# Reshaping a minibinder against OsmC

The starting design is a helical minibinder of 63 residues, modelled against the bacterial osmotically inducible protein OsmC. Its third and fourth helices lie across a largely hydrophobic patch of the target's helices and loops.

Target sequence: MKLFEGNSLKGKVGVYPLTAENLLRIGLALCTYLKLQKGMGEPLLAAKDLNFVTLSISLGFMAGGGNVLREGADVKLKWEPHGEEGRLLIEGMEEYEIKMVESIMFSRYNMPRAEGEEVGKIWIQDSSL

Starting binder: MDIIKAIEEAKDLEEVVKVLVEYGKAEGQSDEFVKTFGKVLLEFFPDADPSSLKEFIREFFRA

Predicted complex (target, then binder):
């Protein structure tokens, strides 16, 4: 199965491929890839843009035990609106890595989910707390 | 909708998910989208501590 063209995914929110299920699954698969294939003990994702696309992916990422930042992670979500559609980019990943994320999404292997306190967290980057 | 206030009042994971569904409706998402979103989200977090998710939502919507 293929969703991405390079590192981007285009569409209208709520219409395939930008359905709620796919967005949540993308986040979980991204976390799974970083944790299991890249060996990151605590996967990090930056999600600066505030919208339902990046929120959905971020929640899926947390479900896998990954942590979300506003900025400062090597892997970053970006949403570029274009009329009633838009483009989701996953920056900081090569096309090969995006293909591995897709493979995880559509494989018969389970994507691990964190439980209880192992669920991912959001990290505040500055001292303006 | 005041999502921060709503999320503070949520007592368990199911209520947290309902807050997000209501937010999605207020943002103009279809009923089918928010229903699917809610269902899948509950499946993703079967035993999650609601306080972690509440903190994430609080920080994600802080502007």

From binder helix 3, F33, F37 and F44 cover a stretch running from target V13 past L24 to A63. Binder F45 follows in a loop, and helix 4 sets F56, F60 and F61 around target L55. Structures and outcomes alike are computational, so each verdict comes from a prediction rather than an assay. Substitutions always refer to the binder.

## 1. Q29L

Q: Binder Q29, in the loop before helix 3, only grazes target V13. What does leucine do here?

A: The substitution is computed to be favorable, and this design becomes the running best. L29 rests against target V13 and F52, whose greasy side chains probably suit leucine better than a polar amide.

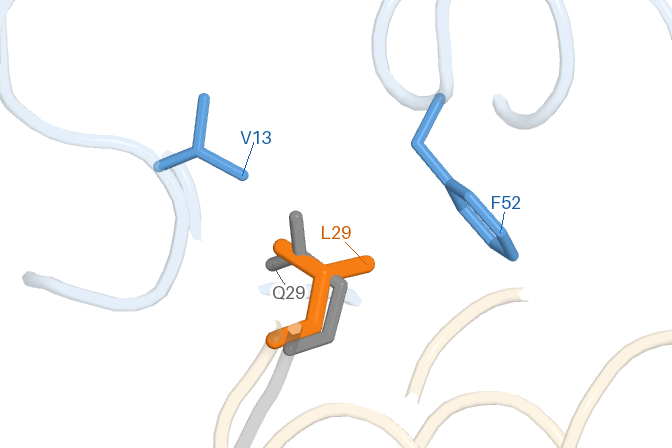
Q29L beside target V13 and F52, with the old side chain gray, the new one orange and target residues blue. The close-ups each come from a single predicted structure, whose polar contacts are dashed; the text counts only contacts that most of the models share.

## 2. F44E

Q: Binder F44, in helix 3, contacts target L24, R25, L28, G60, A63 and R113. How does glutamate fare?

A: It is computed to be strongly unfavorable. E44 forms a salt bridge and a backbone hydrogen bond with target R113 but loses the other contacts. The charge pair apparently cannot repay the lost hydrophobic packing.

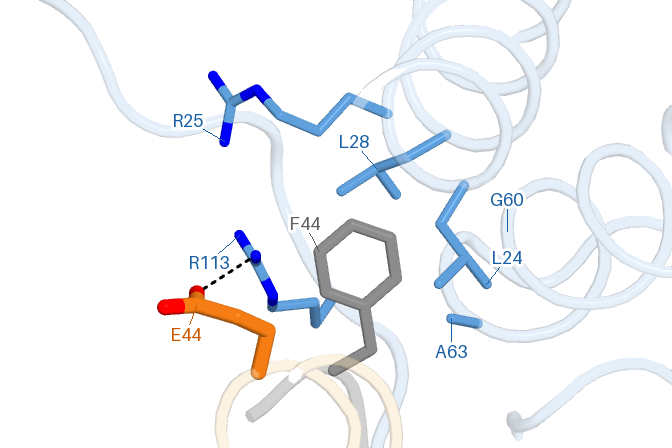
F44E among target L24, R25, L28, G60, A63 and R113.

## 3. F44L

Q: What if the same binder ring, spanning target L24, A63 and their neighbors, becomes leucine?

A: The computed effect is about neutral, so F44 stays. L44 touches only target L24 and A63, which suggests that nonpolar contact there provides much of this position's value.

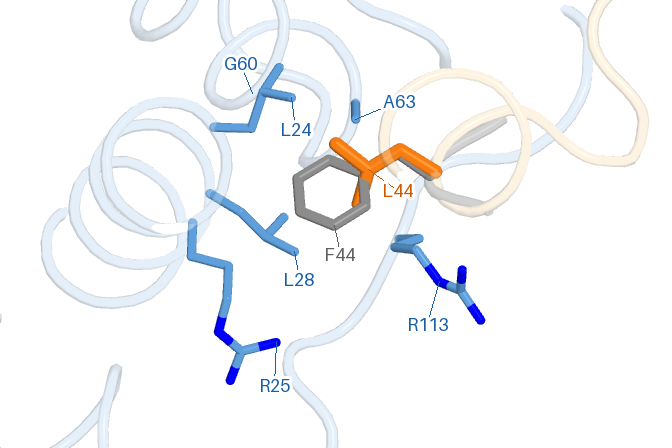
F44L with target L24, L28, A63 and R113.

## 4. F33I

Q: Binder F33, early in helix 3, lies against target V13, G14, T19, A20, L23 and F52. What happens with isoleucine?

A: This design is computed to be unfavorable. I33 reaches only target G14, and nearby binder contacts shift. Its short, branched shape probably fits this surface poorly.

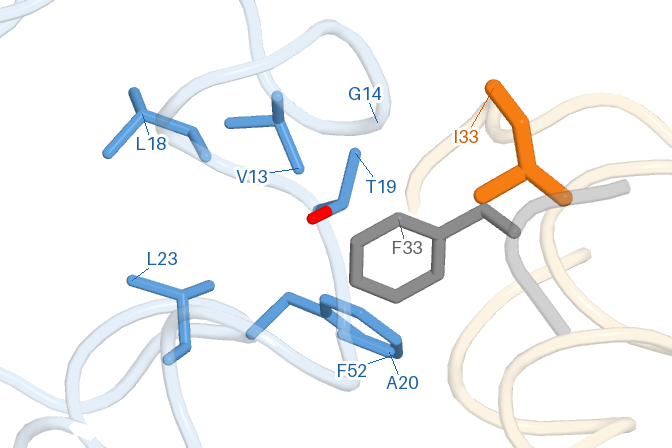
F33I near target V13, G14, T19, A20, L23 and F52.

## 5. F33L

Q: How does leucine compare with binder F33 on the surface around target G14 and A20?

A: Leucine is computed to be strongly unfavorable. The binder can no longer be placed reliably, so no contacts explain why it fares worse than isoleucine. Hydrophobicity alone seems insufficient here.

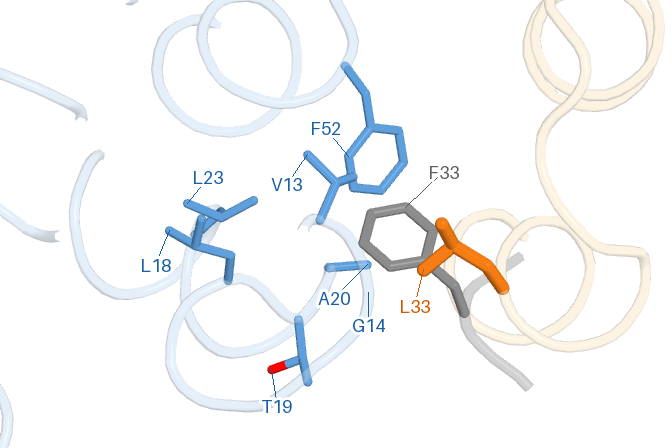
F33L beside target V13, G14, T19, A20 and L23.

## 6. F56T

Q: In helix 4, binder F56 sits among target S58, L59, M62, V68 and I122. What is the effect of threonine?

A: The effect is computed to be unfavorable. T56 retains only target M62 and I122, and is probably too small and polar to fill the space the ring occupies.

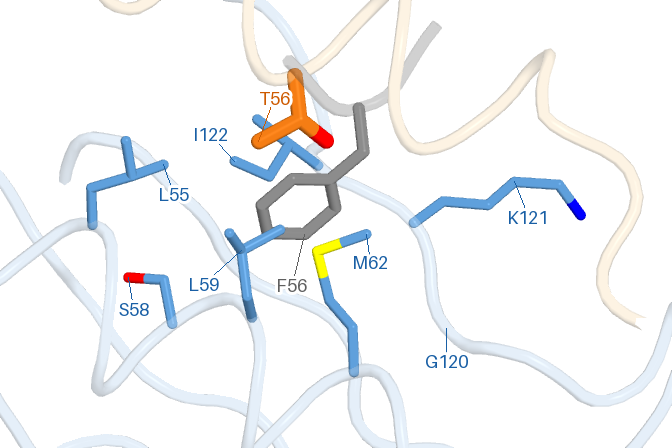
F56T with target S58, L59, M62 and I122.

## 7. L20H

Q: Binder L20, in helix 2, makes only glancing contact with target F52, L55 and L59. What follows when it becomes histidine?

A: The result is computed to be strongly unfavorable, with no dependable model of the complex. One possibility is that leucine supports the binder's own core, which a polar ring would disturb.

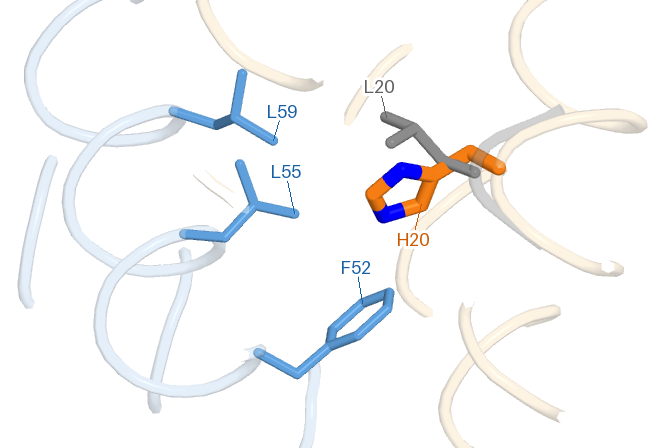
L20H, laid onto the earlier design's pose, near target F52, L55 and L59.

## 8. F33K and F44I

Q: Binder F33 covers target G14 and A20, while binder F44 covers target L24 and A63. How do lysine at 33 and isoleucine at 44 fare?

A: Together they are computed to be strongly unfavorable, and the binder's placement is uncertain. Burying a charge may be costly, but neither substitution is tested alone.

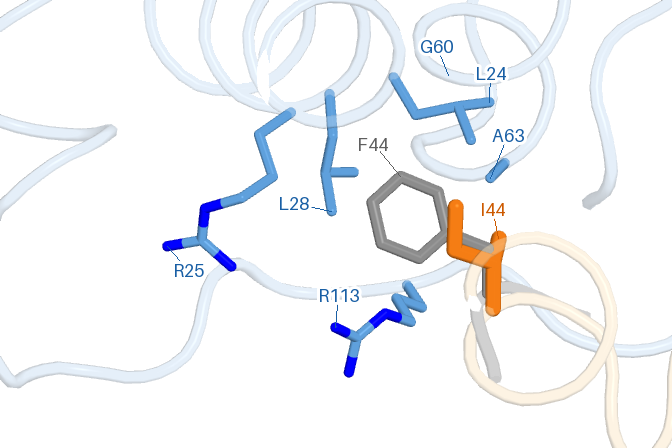
F44I, laid onto the earlier design's pose, with target L24, L28, A63 and R113.

## 9. F33N

Q: What does asparagine do in place of binder F33, against target V13, G14, T19, A20, L23 and F52?

A: It is computed to make little difference, and the running best keeps F33. N33 touches target T19 and hydrogen bonds to the backbone of G14 and A20. Those bonds plausibly compensate for the missing ring, an option that leucine and isoleucine side chains lack.

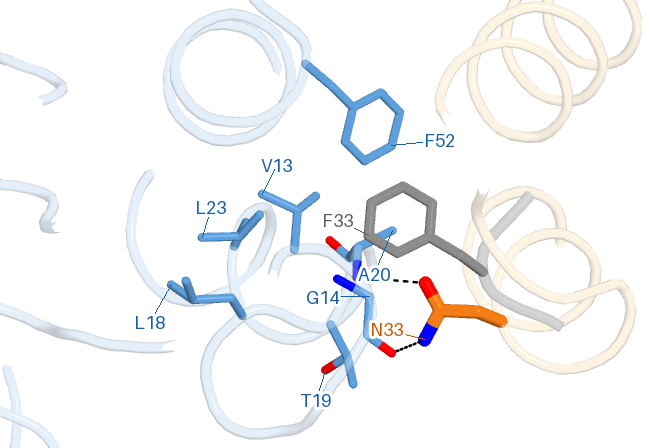
F33N among target V13, G14, T19, A20 and F52.

## 10. Y23R

Q: Binder Y23, in helix 2, leans on target F52. How does arginine compare?

A: Arginine is computed to be favorable and joins Q29L in the running best. R23 still meets target F52, and binder E27 now does too, while binder F37 loses target L24. Arginine can lie along an aromatic ring and might also position E27, one helical turn away.

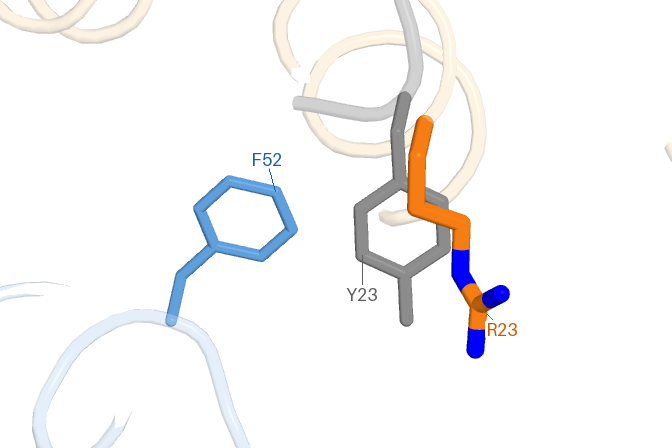
Y23R next to target F52.

## 11. F56N and F61A

Q: In helix 4, binder F56 nestles by target L59, M62 and I122, and binder F61 touches target L55. What happens with asparagine and alanine, respectively?

A: The pair is computed to be strongly unfavorable, and no trustworthy arrangement emerges. Losing both rings probably strips too much nonpolar surface from the helix, though their shares cannot be separated.

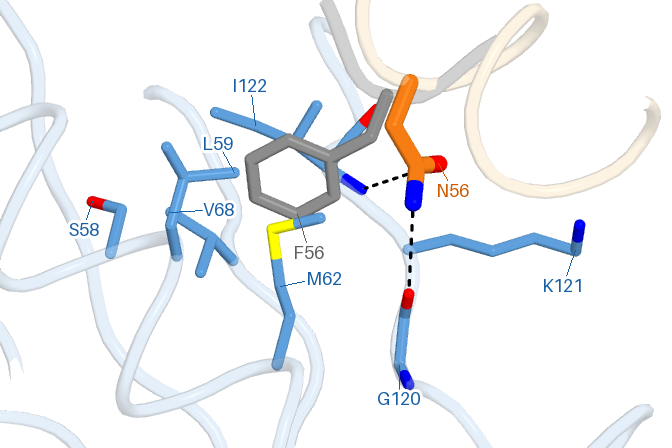
F56N with target S58, L59, M62, V68 and I122.

## 12. F56H

Q: Binder F56 contacts target S58, L59, M62, V68, K121 and I122. What does histidine do there?

A: This substitution is computed to be unfavorable. H56 keeps most of those neighbors but loses target L59 and K121. Threonine also loses target L59, suggesting that the site prefers a large, nonpolar ring that reaches it.

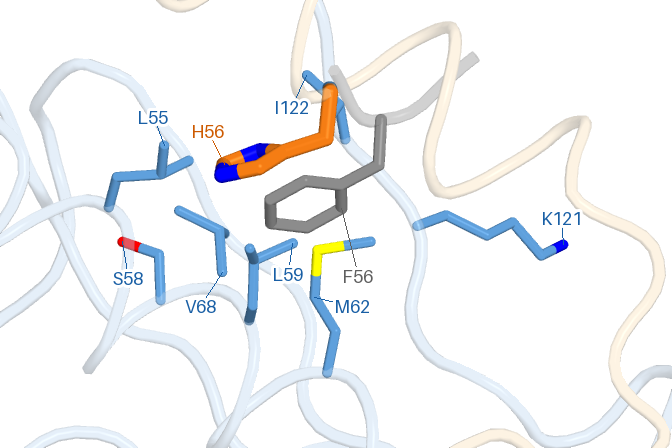
F56H among target S58, L59, M62, V68, K121 and I122.

## 13. F44Q and S52K

Q: Binder F44 covers the patch around target L24 and A63, while binder S52, in helix 4, skims target M62, G116 and V119. How do glutamine at 44 and lysine at 52 fare?

A: They are computed to be strongly unfavorable. Q44 touches target A63 and hydrogen bonds to R113, while K52 finds no lasting partner. The loss of target L24 echoes F44E, although the lysine may also contribute.

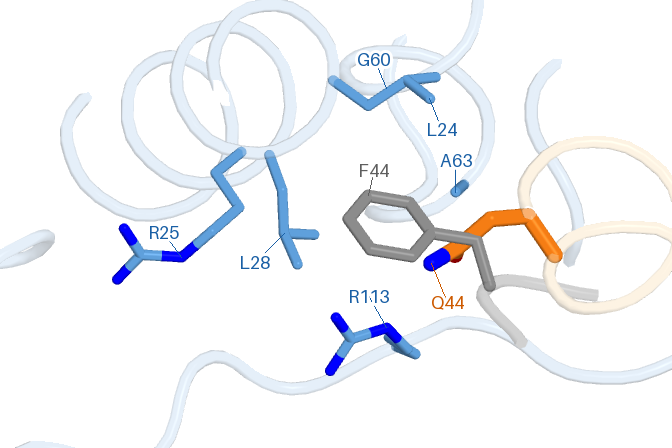
F44Q beside target L24, R25, A63 and R113.

## 14. L41H and E55L

Q: Binder L41, in helix 3, touches target L59, and binder E55, in helix 4, brushes target I122. What comes of histidine at 41 and leucine at 55?

A: The combination is computed to be strongly unfavorable and leaves the binding geometry unresolved. A polar ring beside target L59 is a plausible cause, but the two effects are entangled.

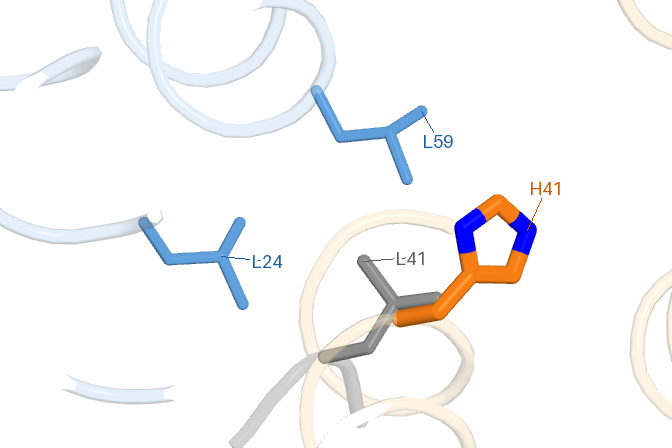
L41H near target L24 and L59.

## 15. F45Y and L53F

Q: Binder loop residue F45 contacts target M62, A63 and V119, and binder L53, in helix 4, meets target M62. What if they become tyrosine and phenylalanine?

A: This design is computed to be unfavorable. Y45 adds hydrogen bonds to the backbone of target L59 and A63, and F53 contacts target L59. Binder T36, F56 and F60 lose contacts, so the added bulk may unsettle neighboring packing, though neither substitution can be singled out.

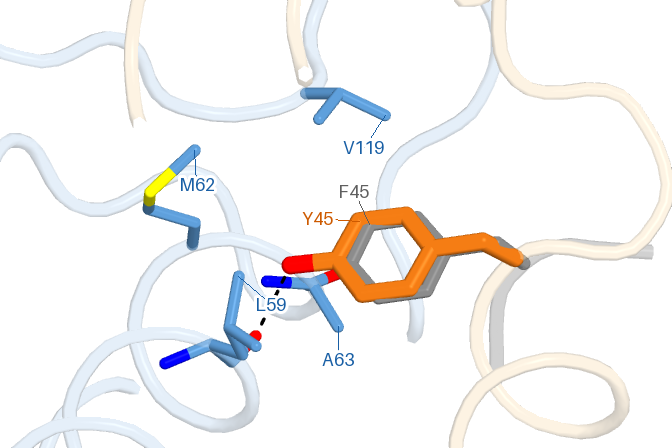
F45Y with target L59, M62, A63 and V119.

## 16. R23A

Q: Binder R23 lies against target F52. What is the effect of alanine?

A: Alanine is computed to be unfavorable. A23 still touches target F52, while helix 4 loses contacts with target M62, K121 and I122. A methyl group may cover the ring less well, but the contacts give no clear explanation.

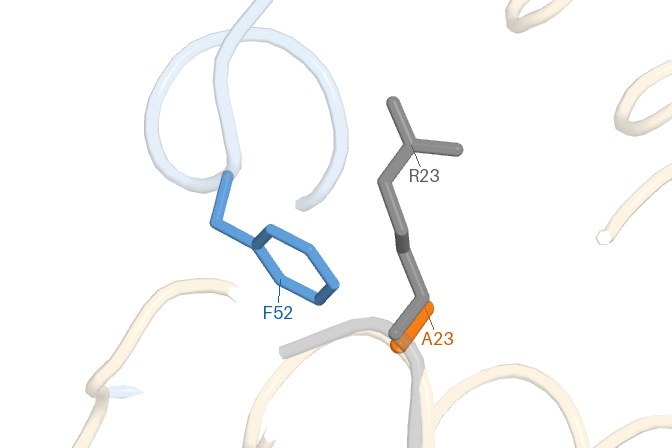
R23A next to target F52.

## 17. F33Y and F61L

Q: Binder F33 contacts target V13, G14, T19, A20 and L23, and binder F61 meets target L55. How do tyrosine at 33 and leucine at 61 compare?

A: The outcome is computed to be strongly unfavorable. Y33 loses target L23, and L61 makes no consistent contact with the target. The added hydroxyl, the shorter reach at 61, or both could be responsible.

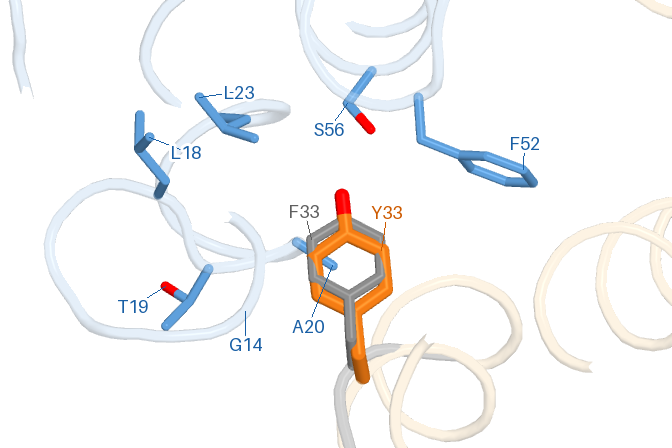
F33Y among target G14, T19, A20 and L23.

## 18. F33M and F56L

Q: Binder F33 sits by target G14 and A20, and binder F56 by target L59, M62 and I122. What happens with methionine and leucine, respectively?

A: These substitutions are computed to be strongly unfavorable, and the complex is too uncertain to interpret. Both side chains remain hydrophobic, so shape probably matters at one or both sites.

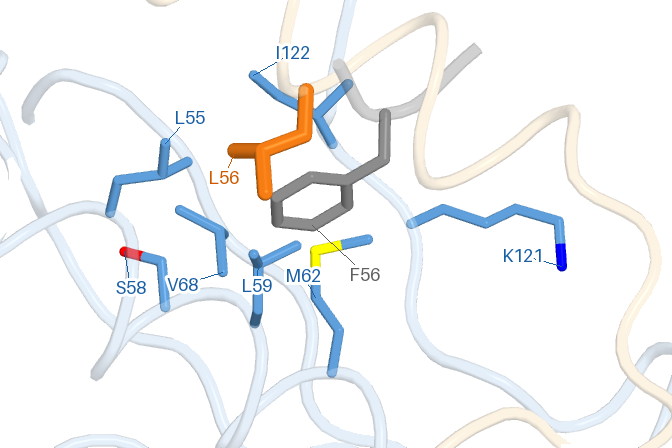
F56L with target L55, L59, M62, V68 and I122.

## 19. F45Y and A48R

Q: In the loop between binder helices 3 and 4, F45 touches target M62, A63 and V119, while A48 has no regular target partner. What do tyrosine at 45 and arginine at 48 do?

A: The pair is computed to be favorable and enters the running best. Y45 hydrogen bonds to the backbone of target L59 and A63, while R48 has no stable target contact. Binder P46 and D47 gain contacts with target R113 and E115, respectively. The hydroxyl may anchor the loop, but design 15 makes the same bonds and is unfavorable, so credit belongs to the pair.

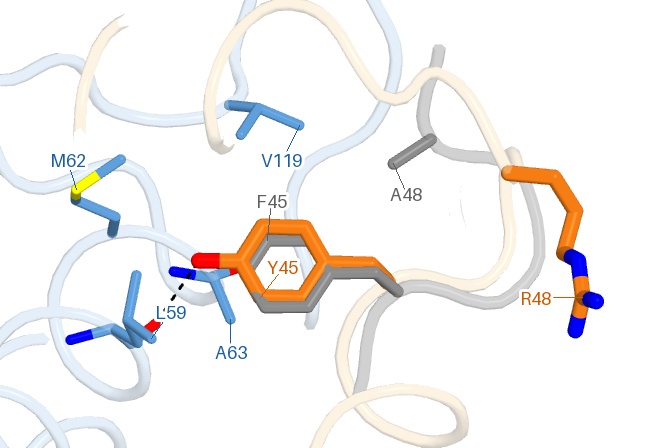
F45Y and A48R with target L59, M62, A63 and V119.

## The resulting binder

Design 19 is the overall best, carrying Y23R, Q29L, F45Y and A48R. It is computed to be far more favorable than the start, and its interface is predicted with confidence.

Final binder: MDIIKAIEEAKDLEEVVKVLVERGKAEGLSDEFVKTFGKVLLEFYPDRDPSSLKEFIREFFRA

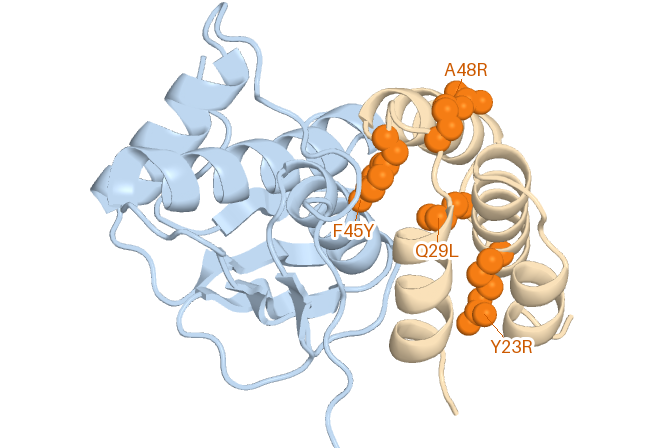
The whole final complex, with the target pale blue, the binder pale orange and side chains that differ from the start as orange spheres.

## What OsmC wants from a binder

The predictions favor a hydrophobic center carried by binder helices 3 and 4. At binder position 56, phenylalanine suits the site around target L59, M62 and I122 better than threonine or histidine. Position 44 calls for nonpolar contact with target L24 and A63, from either phenylalanine or leucine. Position 33 accepts phenylalanine, or an asparagine that bonds to the target backbone, but disfavors leucine and isoleucine. Binder F37, L41, F60 and F61 complete the modelled surface, though none is tested alone.

At the edges, the predictions favor binder R23 and L29 around target F52, and a backbone-bonding Y45 in combination with R48. They argue against histidine at binder position 20, trading the packing at 44 for a polar link to target R113, and replacing two interface phenylalanines at once, which is strongly unfavorable in every combination tried.